# Tuning a minibinder against a DUF2188 protein

The starting design is a helical, 93-residue minibinder that cannot be placed reliably on its target, a bacterial DUF2188 domain-containing protein. Structures and binding effects alike are computed rather than measured, so read each as a prediction.

Target: MARRGVYHITPNSGGGWDVKKEGNQRASGHFDRKSDAISRGKGLAKNQPLGQIKIHGQDGKIQTEHTYKKDPYPPKG

Starting design: MVRKMIKKEFSRVMKNLFKYPKSKLSKKLFKKIKKRLKKRFKRFQKKLIKKLKKLGLLDSPLSNKAQNIIFEYSEDFFISGQDEIDDFIKKNQ

This is the structural model for those sequences.
Amino acid sequence: MARRGVYHITPNSGGGWDVKKEGNQRASGHFDRKSDAISRGKGLAKNQPLGQIKIHGQDGKIQTEHTYKKDPYPPKG
Amino acid sequence: MVRKMIKKEFSRVMKNLFKYPKSKLSKKLFKKIKKRLKKRFKRFQKKLIKKLKKLGLLDSPLSNKAQNIIFEYSEDFFISGQDEIDDFIKKNQ
Repeated sequence: MARRGVYHITPNSGGGWDVKKEGNQRASGHFDRKSDAISRGKGLAKNQPLGQIKIHGQDGKIQTEHTYKKDPYPPKG
Repeated sequence: MVRKMIKKEFSRVMKNLFKYPKSKLSKKLFKKIKKRLKKRFKRFQKKLIKKLKKLGLLDSPLSNKAQNIIFEYSEDFFISGQDEIDDFIKKNQ
């Protein structure tokens, strides 16, 4: 459980965008709009103990990545 | 501070957002989409500031939670802006 849960947002050759967990063969979801795919990937990554999202461009290269770190003692405000 | 991080992230995103349409659109059309994106920029930034203030994170040292929220809002703005630019180019080709 100490391993990162990494979700990729990748363009599909047939159109749209896939959400896929690293290490899985099947996509977790497919969406016409990149924004919807990213929204799903963020939710999935945030539900991991140490989640990461990797967002690709149309050329397939990673444009942005983010690791959802957690604070040991979150501020109360 | 958190406000400085917000400014830095949104400036980076805005610069990247304008790289593509500048070379693909006439000067008049680029000015039009730029105006729309600046309006969207202001809305996203205001929402982010309200969110962080509500959570007590705006005037605090930069925490991981604040960084996660800043990333989410800036990336939502970037991607929705890309979608809008793509739609605008398609419509005006």

Each design changes the best binder so far, called the incumbent.

## 1. Phe71Ile+Glu72Gln+Glu75Gly+Phe78Ser

These positions in the binder's third helix have no dependable contacts. Does changing them sacrifice binding strength?

Prediction: Yes, modelled strength drops, and the starting design stays. The pose remains uncertain, so contacts cannot explain the loss.

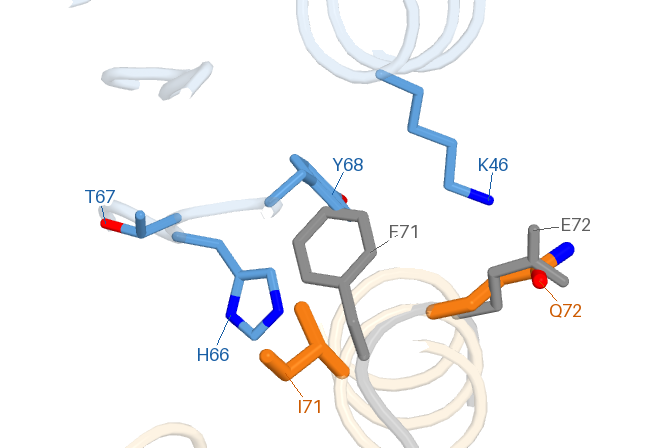
Phe71Ile and Glu72Gln near target Lys46, His66 and Tyr68, with the old binder overlaid on the new pose (old side chains gray, new orange, target blue). Each close-up shows one of several predicted models, with close polar atoms joined by dashes; the text goes by what most predictions agree on, which may be fewer bonds.

## 2. Lys65Arg

Binder Lys65, early in helix 3, has no assignable partner. How does predicted affinity respond to arginine?

Prediction: It holds steady, and the incumbent stays. The positive charge is preserved and the pose remains unresolved.

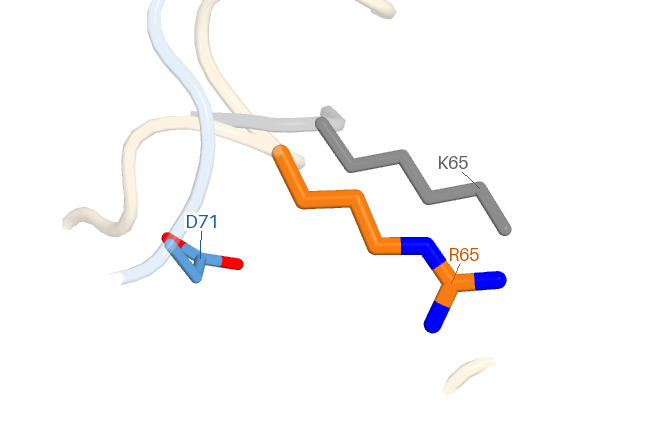
Lys65Arg near target Asp71.

## 3. Ile79Gly

Binder Ile79, further along helix 3, also lacks reliable contacts. Does glycine enhance binding?

Prediction: Yes, predicted binding is greatly enhanced, and this becomes the incumbent. A pose emerges with Gly79 grazing target Lys34, Ser35 and Ile38. Removing the side chain probably lets the two helices approach closely.

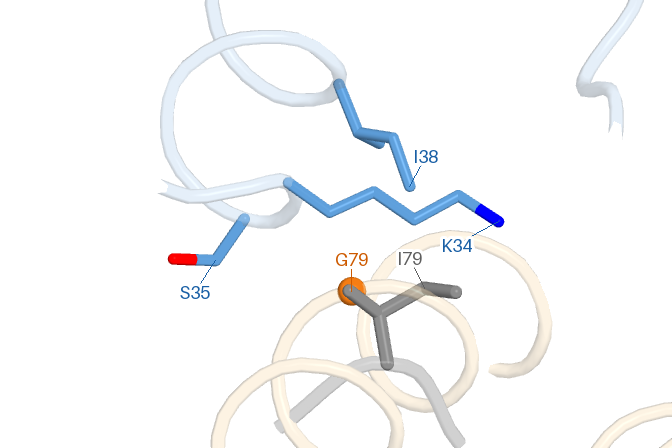
Ile79Gly beside target Lys34, Ser35 and Ile38.

## 4. Glu72Ala+Glu75Arg+Gln82Tyr+Asp86Glu

In helix 3, Glu72 contacts target Lys42 and Lys46, Glu75 meets target Ile55 and Tyr68, Gln82 rests against target Trp17 and Lys34, and Asp86 brushes target Gln58. Would this design outcompete the incumbent?

Prediction: No, it is expected to lose heavily. Tyr82 adds a hydrogen bond to target Gln58, but the salt bridge to target Lys46 and hydrogen bond to target Tyr68 vanish. Losing acids near lysines may contribute.

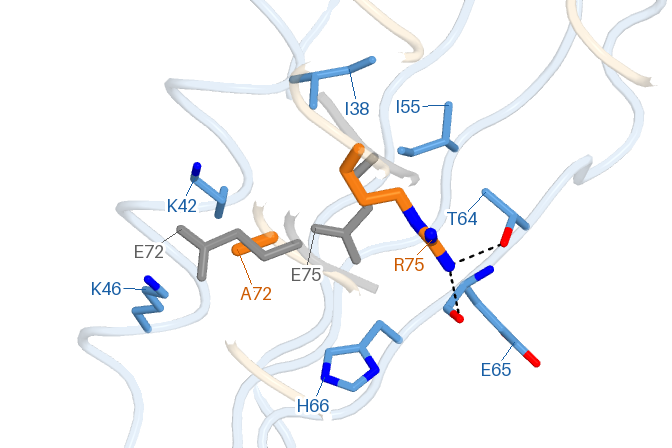
Glu75Arg and Glu72Ala near target Lys42, Lys46 and Ile55.

## 5. Tyr20Thr+Gly79Ser+Asp83Ile+Asp87Glu

Binder loop residue Tyr20 leans on target Gln58, and Gly79 skims the target helix. Asp83 and Asp87 pair with target Arg33, and Asp83 also hydrogen-bonds to target Lys34 and Ser35. If built, would this design beat the incumbent?

Prediction: Probably not; it is predicted to fall far short. No reliable pose survives. Crowding at position 79 and removal of the Asp83 network are both plausible causes.

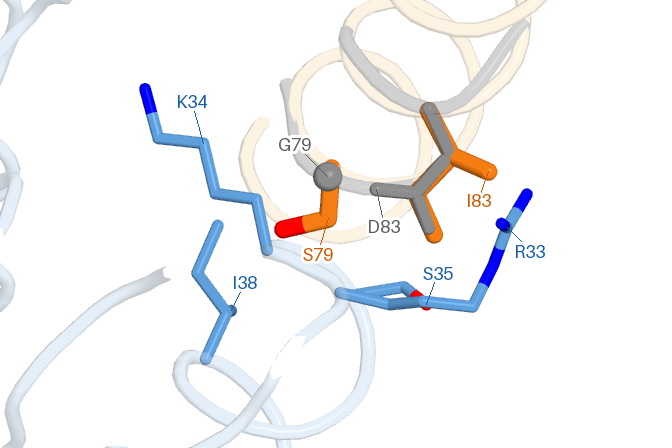
Asp83Ile and Gly79Ser, overlaid on the earlier pose, near target Arg33, Lys34, Ser35 and Ile38.

## 6. Leu17Thr

Leu17, in a binder loop, only brushes target Gln63. Does threonine sacrifice binding strength?

Prediction: No, computed strength improves, and the change is kept. Thr17 makes no persistent contact, while binder Glu72 trades its backbone hydrogen bond to target Lys42 for a salt bridge. The local contacts do not explain the gain.

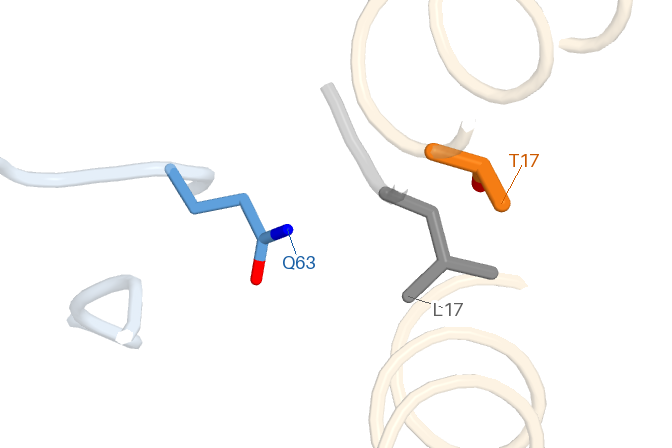
Leu17Thr beside target Gln63.

## 7. Glu72Ala+Glu75Tyr+Asp76Arg+Asp86Thr

Glu72 pairs with target Lys42 and Lys46, and Asp76 with target Lys42. Glu75 meets target Ile55 and Tyr68, while Asp86 grazes target Trp17. What happens to predicted affinity?

Prediction: It falls. Tyr75 nestles against target Ile53, Ile55, Thr64 and His66, but positions 72 and 76 lose their salt bridges, which may outweigh the added packing.

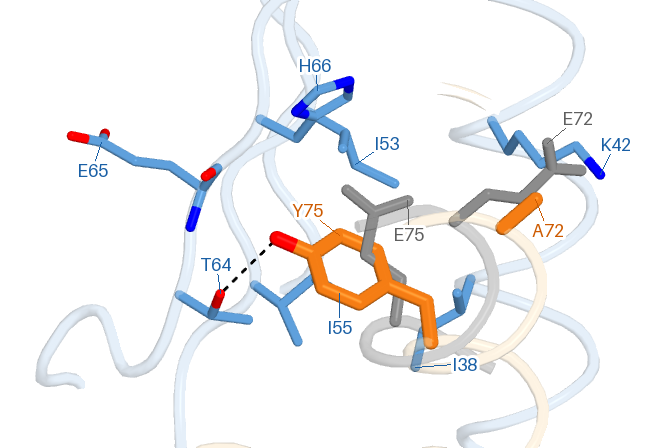
Glu75Tyr and Glu72Ala near target Lys42, Ile53, Ile55 and His66.

## 8. Arg12Lys+Tyr20Lys+Glu72Asp+Phe78Tyr

Binder Arg12, in helix 1, and Phe78 both contact target Gln63 and Thr64. Glu72 bridges target Lys42 and Lys46, and Tyr20 now lacks a steady partner. Is binding enhanced?

Prediction: No, modelled binding is diminished. Asp72 keeps the salt bridges and Tyr78 hydrogen-bonds to target Lys34, but Lys12 misses the backbone of target Gln63. No single change can be blamed.

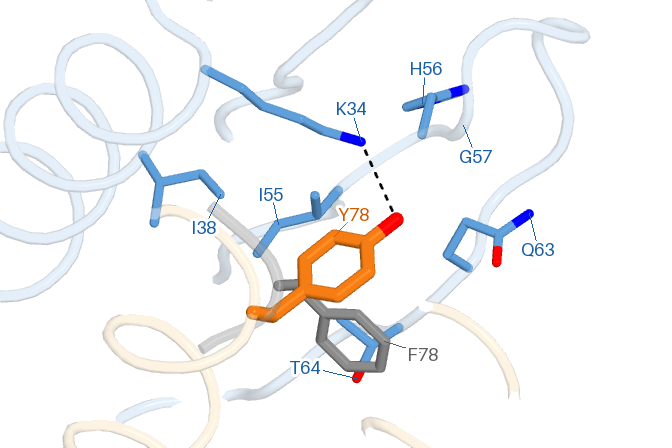
Phe78Tyr near target Lys34, Ile55, Gln63 and Thr64.

## 9. Glu72Asp

Binder Glu72 pairs with target Lys42 and Lys46. Would the shorter acid alone outcompete the incumbent?

Prediction: No, it is expected to lose. Asp72 holds target Lys46 and hydrogen-bonds to target Tyr68, but its Lys42 salt bridge disappears, and binder Glu75 releases that tyrosine. Glutamate's reach seems useful with these neighbours.

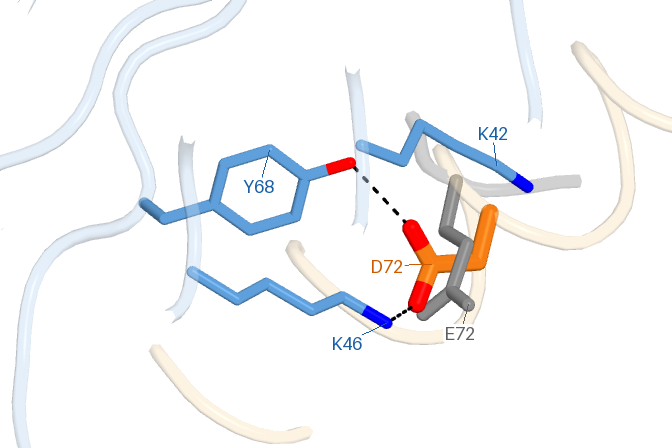
Glu72Asp among target Lys42, Lys46 and Tyr68.

## 10. Tyr20Gln+Phe71Val+Glu72Lys+Phe78Thr

Tyr20 has no stable partner, Phe71 rests on target His66, Glu72 pairs with target Lys42 and Lys46, and Phe78 covers target Gln63 and Thr64. Once built, would this design beat the incumbent?

Prediction: Probably not; its computed binding falls short. Val71 retains target His66 and Thr78 meets target Ile38, but Lys72 forms no salt bridges. Repulsion from the target's lysines plausibly contributes.

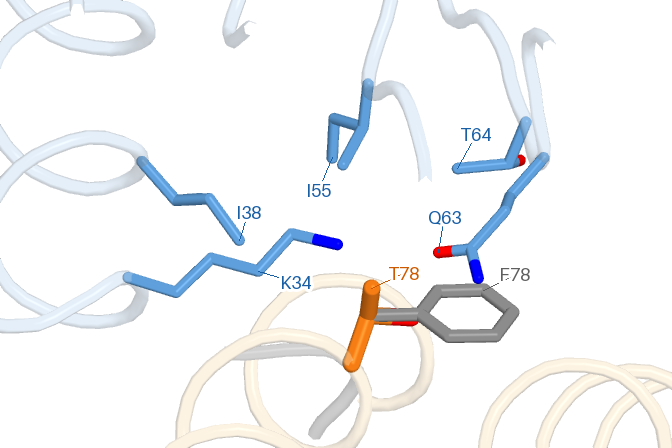
Phe78Thr near target Ile38, Gln63 and Thr64.

## 11. Gly79Asn

Binder Gly79 lightly touches target Lys34, Ser35 and Ile38. Does asparagine sacrifice binding strength?

Prediction: Yes, predicted strength drops sharply. Asn79 presses against target Ile38, while binder Arg12 loses its hydrogen bonds and Glu72 its salt bridge to target Lys42. A side chain here probably displaces the helix, consistent with the isoleucine and serine designs.

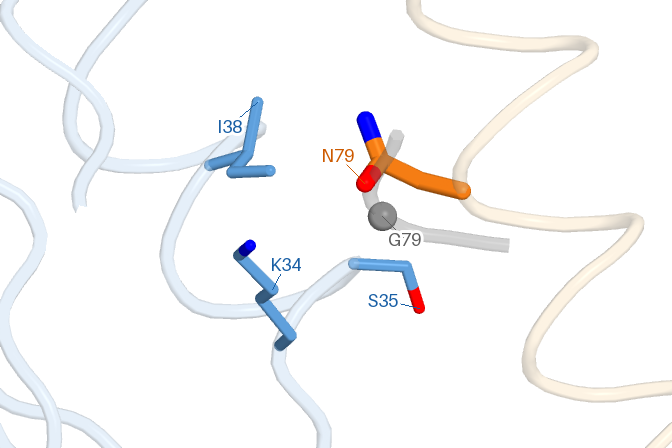
Gly79Asn beside target Lys34, Ser35 and Ile38.

## 12. Glu72Tyr

Binder Glu72 complements the charges of target Lys42 and Lys46. How does tyrosine affect predicted affinity?

Prediction: It falls. Tyr72 lies against both lysines and target Tyr68, but this packing apparently cannot replace the salt bridges.

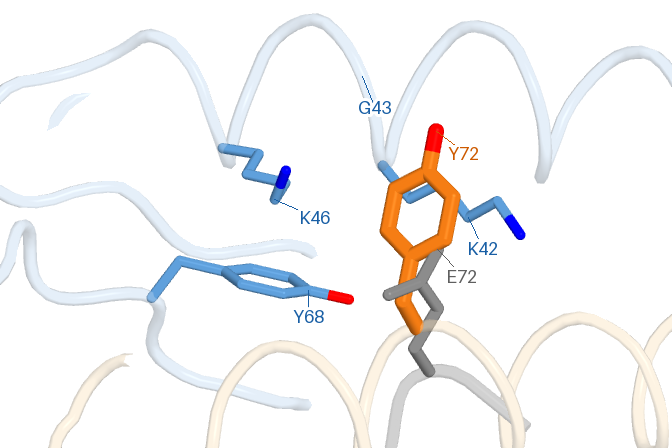
Glu72Tyr among target Lys42, Lys46 and Tyr68.

## 13. Phe71Glu

Binder Phe71 sits against target His66. Does glutamate enhance binding?

Prediction: No, computed binding is greatly diminished. Glu71 gains a hydrogen bond to that histidine, but binder Asn68 and Glu75 stop packing against target Tyr68. A large nonpolar ring likely suits this spot better than a charge, which is costly to bury.

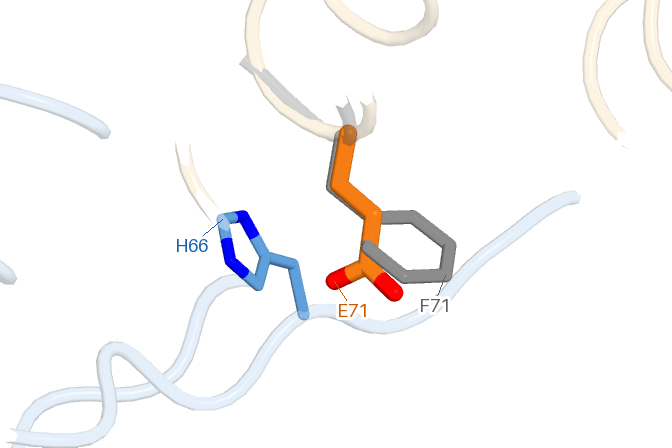
Phe71Glu beside target His66.

## 14. Phe41Ser+Glu72Asp+Glu75Ala+Phe78Asp

Phe41, in helix 2, makes no lasting target contact. Glu72 engages target Lys42 and Lys46, Glu75 target Ile55 and Tyr68, and Phe78 target Gln63 and Thr64. Would this design outcompete the incumbent?

Prediction: Yes, it is expected to, and all four changes carry forward. Asp78 pairs with target Lys34, Asp72 keeps target Lys46, Ala75 makes only glancing contacts, and Ser41 has no steady partner. The new salt bridge may help, though no design isolates it. Glu72Asp loses alone, so its companions apparently offset or alter its effect.

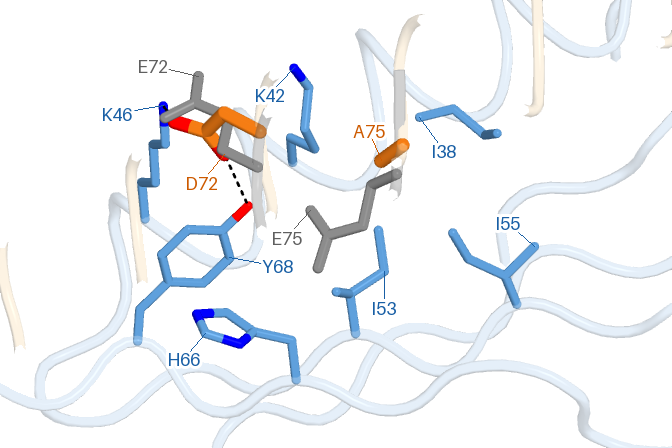
Glu75Ala and Glu72Asp near target Lys42, Lys46, Ile55 and Tyr68.

## 15. Asp78Glu

Binder Asp78 pairs with target Lys34 and rests on target Ile38. Would a design built with the longer acid beat the incumbent?

Prediction: Probably not; they are predicted to be even, so Asp78 stays. Glu78 keeps the salt bridge while reaching target Ile55 and Thr64, suggesting that either acid serves.

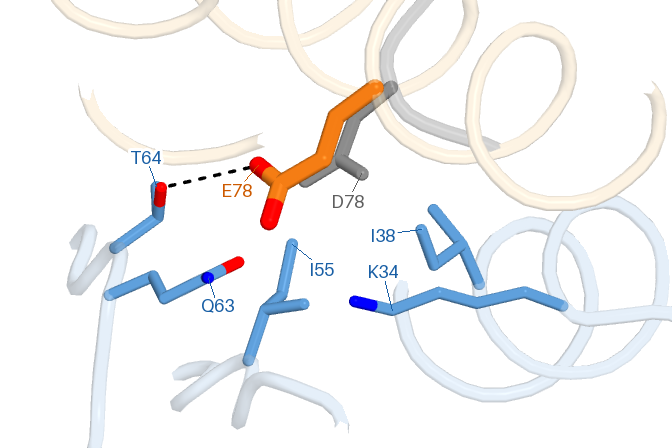
Asp78Glu near target Lys34, Ile38, Ile55 and Thr64.

## 16. Arg12Asn+Ser63Asn+Asn64Gln+Gln67Ala

Arg12 hydrogen-bonds to target Gln63 and Thr64, and loop residue Ser63 grazes target Asp71. In helix 3, Asn64 contacts target Lys69, Lys70 and Asp71, and Gln67 brushes target His66. Is binding strength sacrificed?

Prediction: No, modelled strength is preserved, and the incumbent stays. Gln64 lies against target Lys69 and Asp71. Positions 12 and 64 lose their hydrogen bonds, which appear dispensable in this combination.

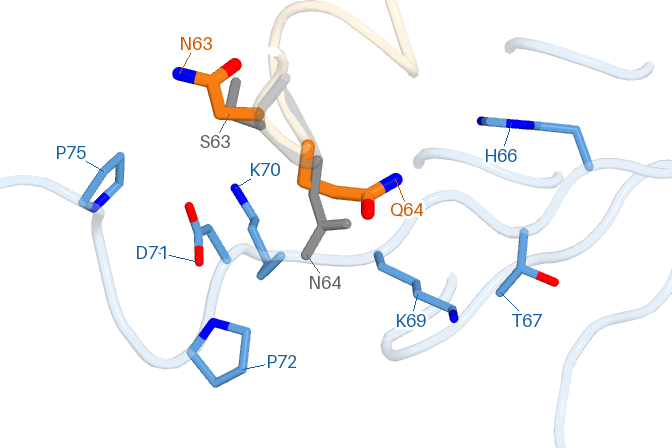
Asn64Gln and Ser63Asn near target Lys69, Lys70 and Asp71.

## What this target wants

Design 14 is the overall best, with a confidently modelled interface and far better predicted binding than the start. It carries Leu17Thr+Phe41Ser+Glu72Asp+Glu75Ala+Phe78Asp+Ile79Gly.

Final design: MVRKMIKKEFSRVMKNTFKYPKSKLSKKLFKKIKKRLKKRSKRFQKKLIKKLKKLGLLDSPLSNKAQNIIFDYSADFDGSGQDEIDDFIKKNQ

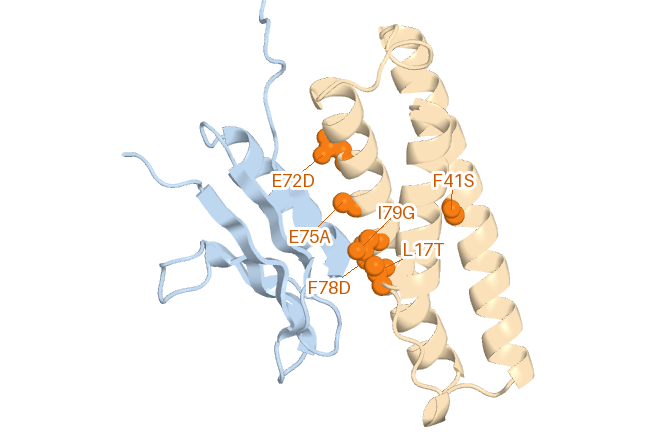
The final complex, with the target pale blue, the binder pale orange and side chains that differ from the start as orange spheres.

The predictions favor a third helix that lies close to the target and presents acids to its basic residues. Binder Asp72, Asp76 and Asp78 meet target Lys46, Lys42 and Lys34 respectively, while Asp83 and Asp87 share target Arg33. Binder Asn64 and Asn68 add hydrogen bonds, though position 64 appears tolerant.

The clearest preferences are glycine at binder position 79 and phenylalanine at 71, whose final partners include target Ile53, Ile55, His66 and Tyr68. The predictions disfavor a side chain at 79, an acid at 71, and giving up the acid at 72, even for extra packing.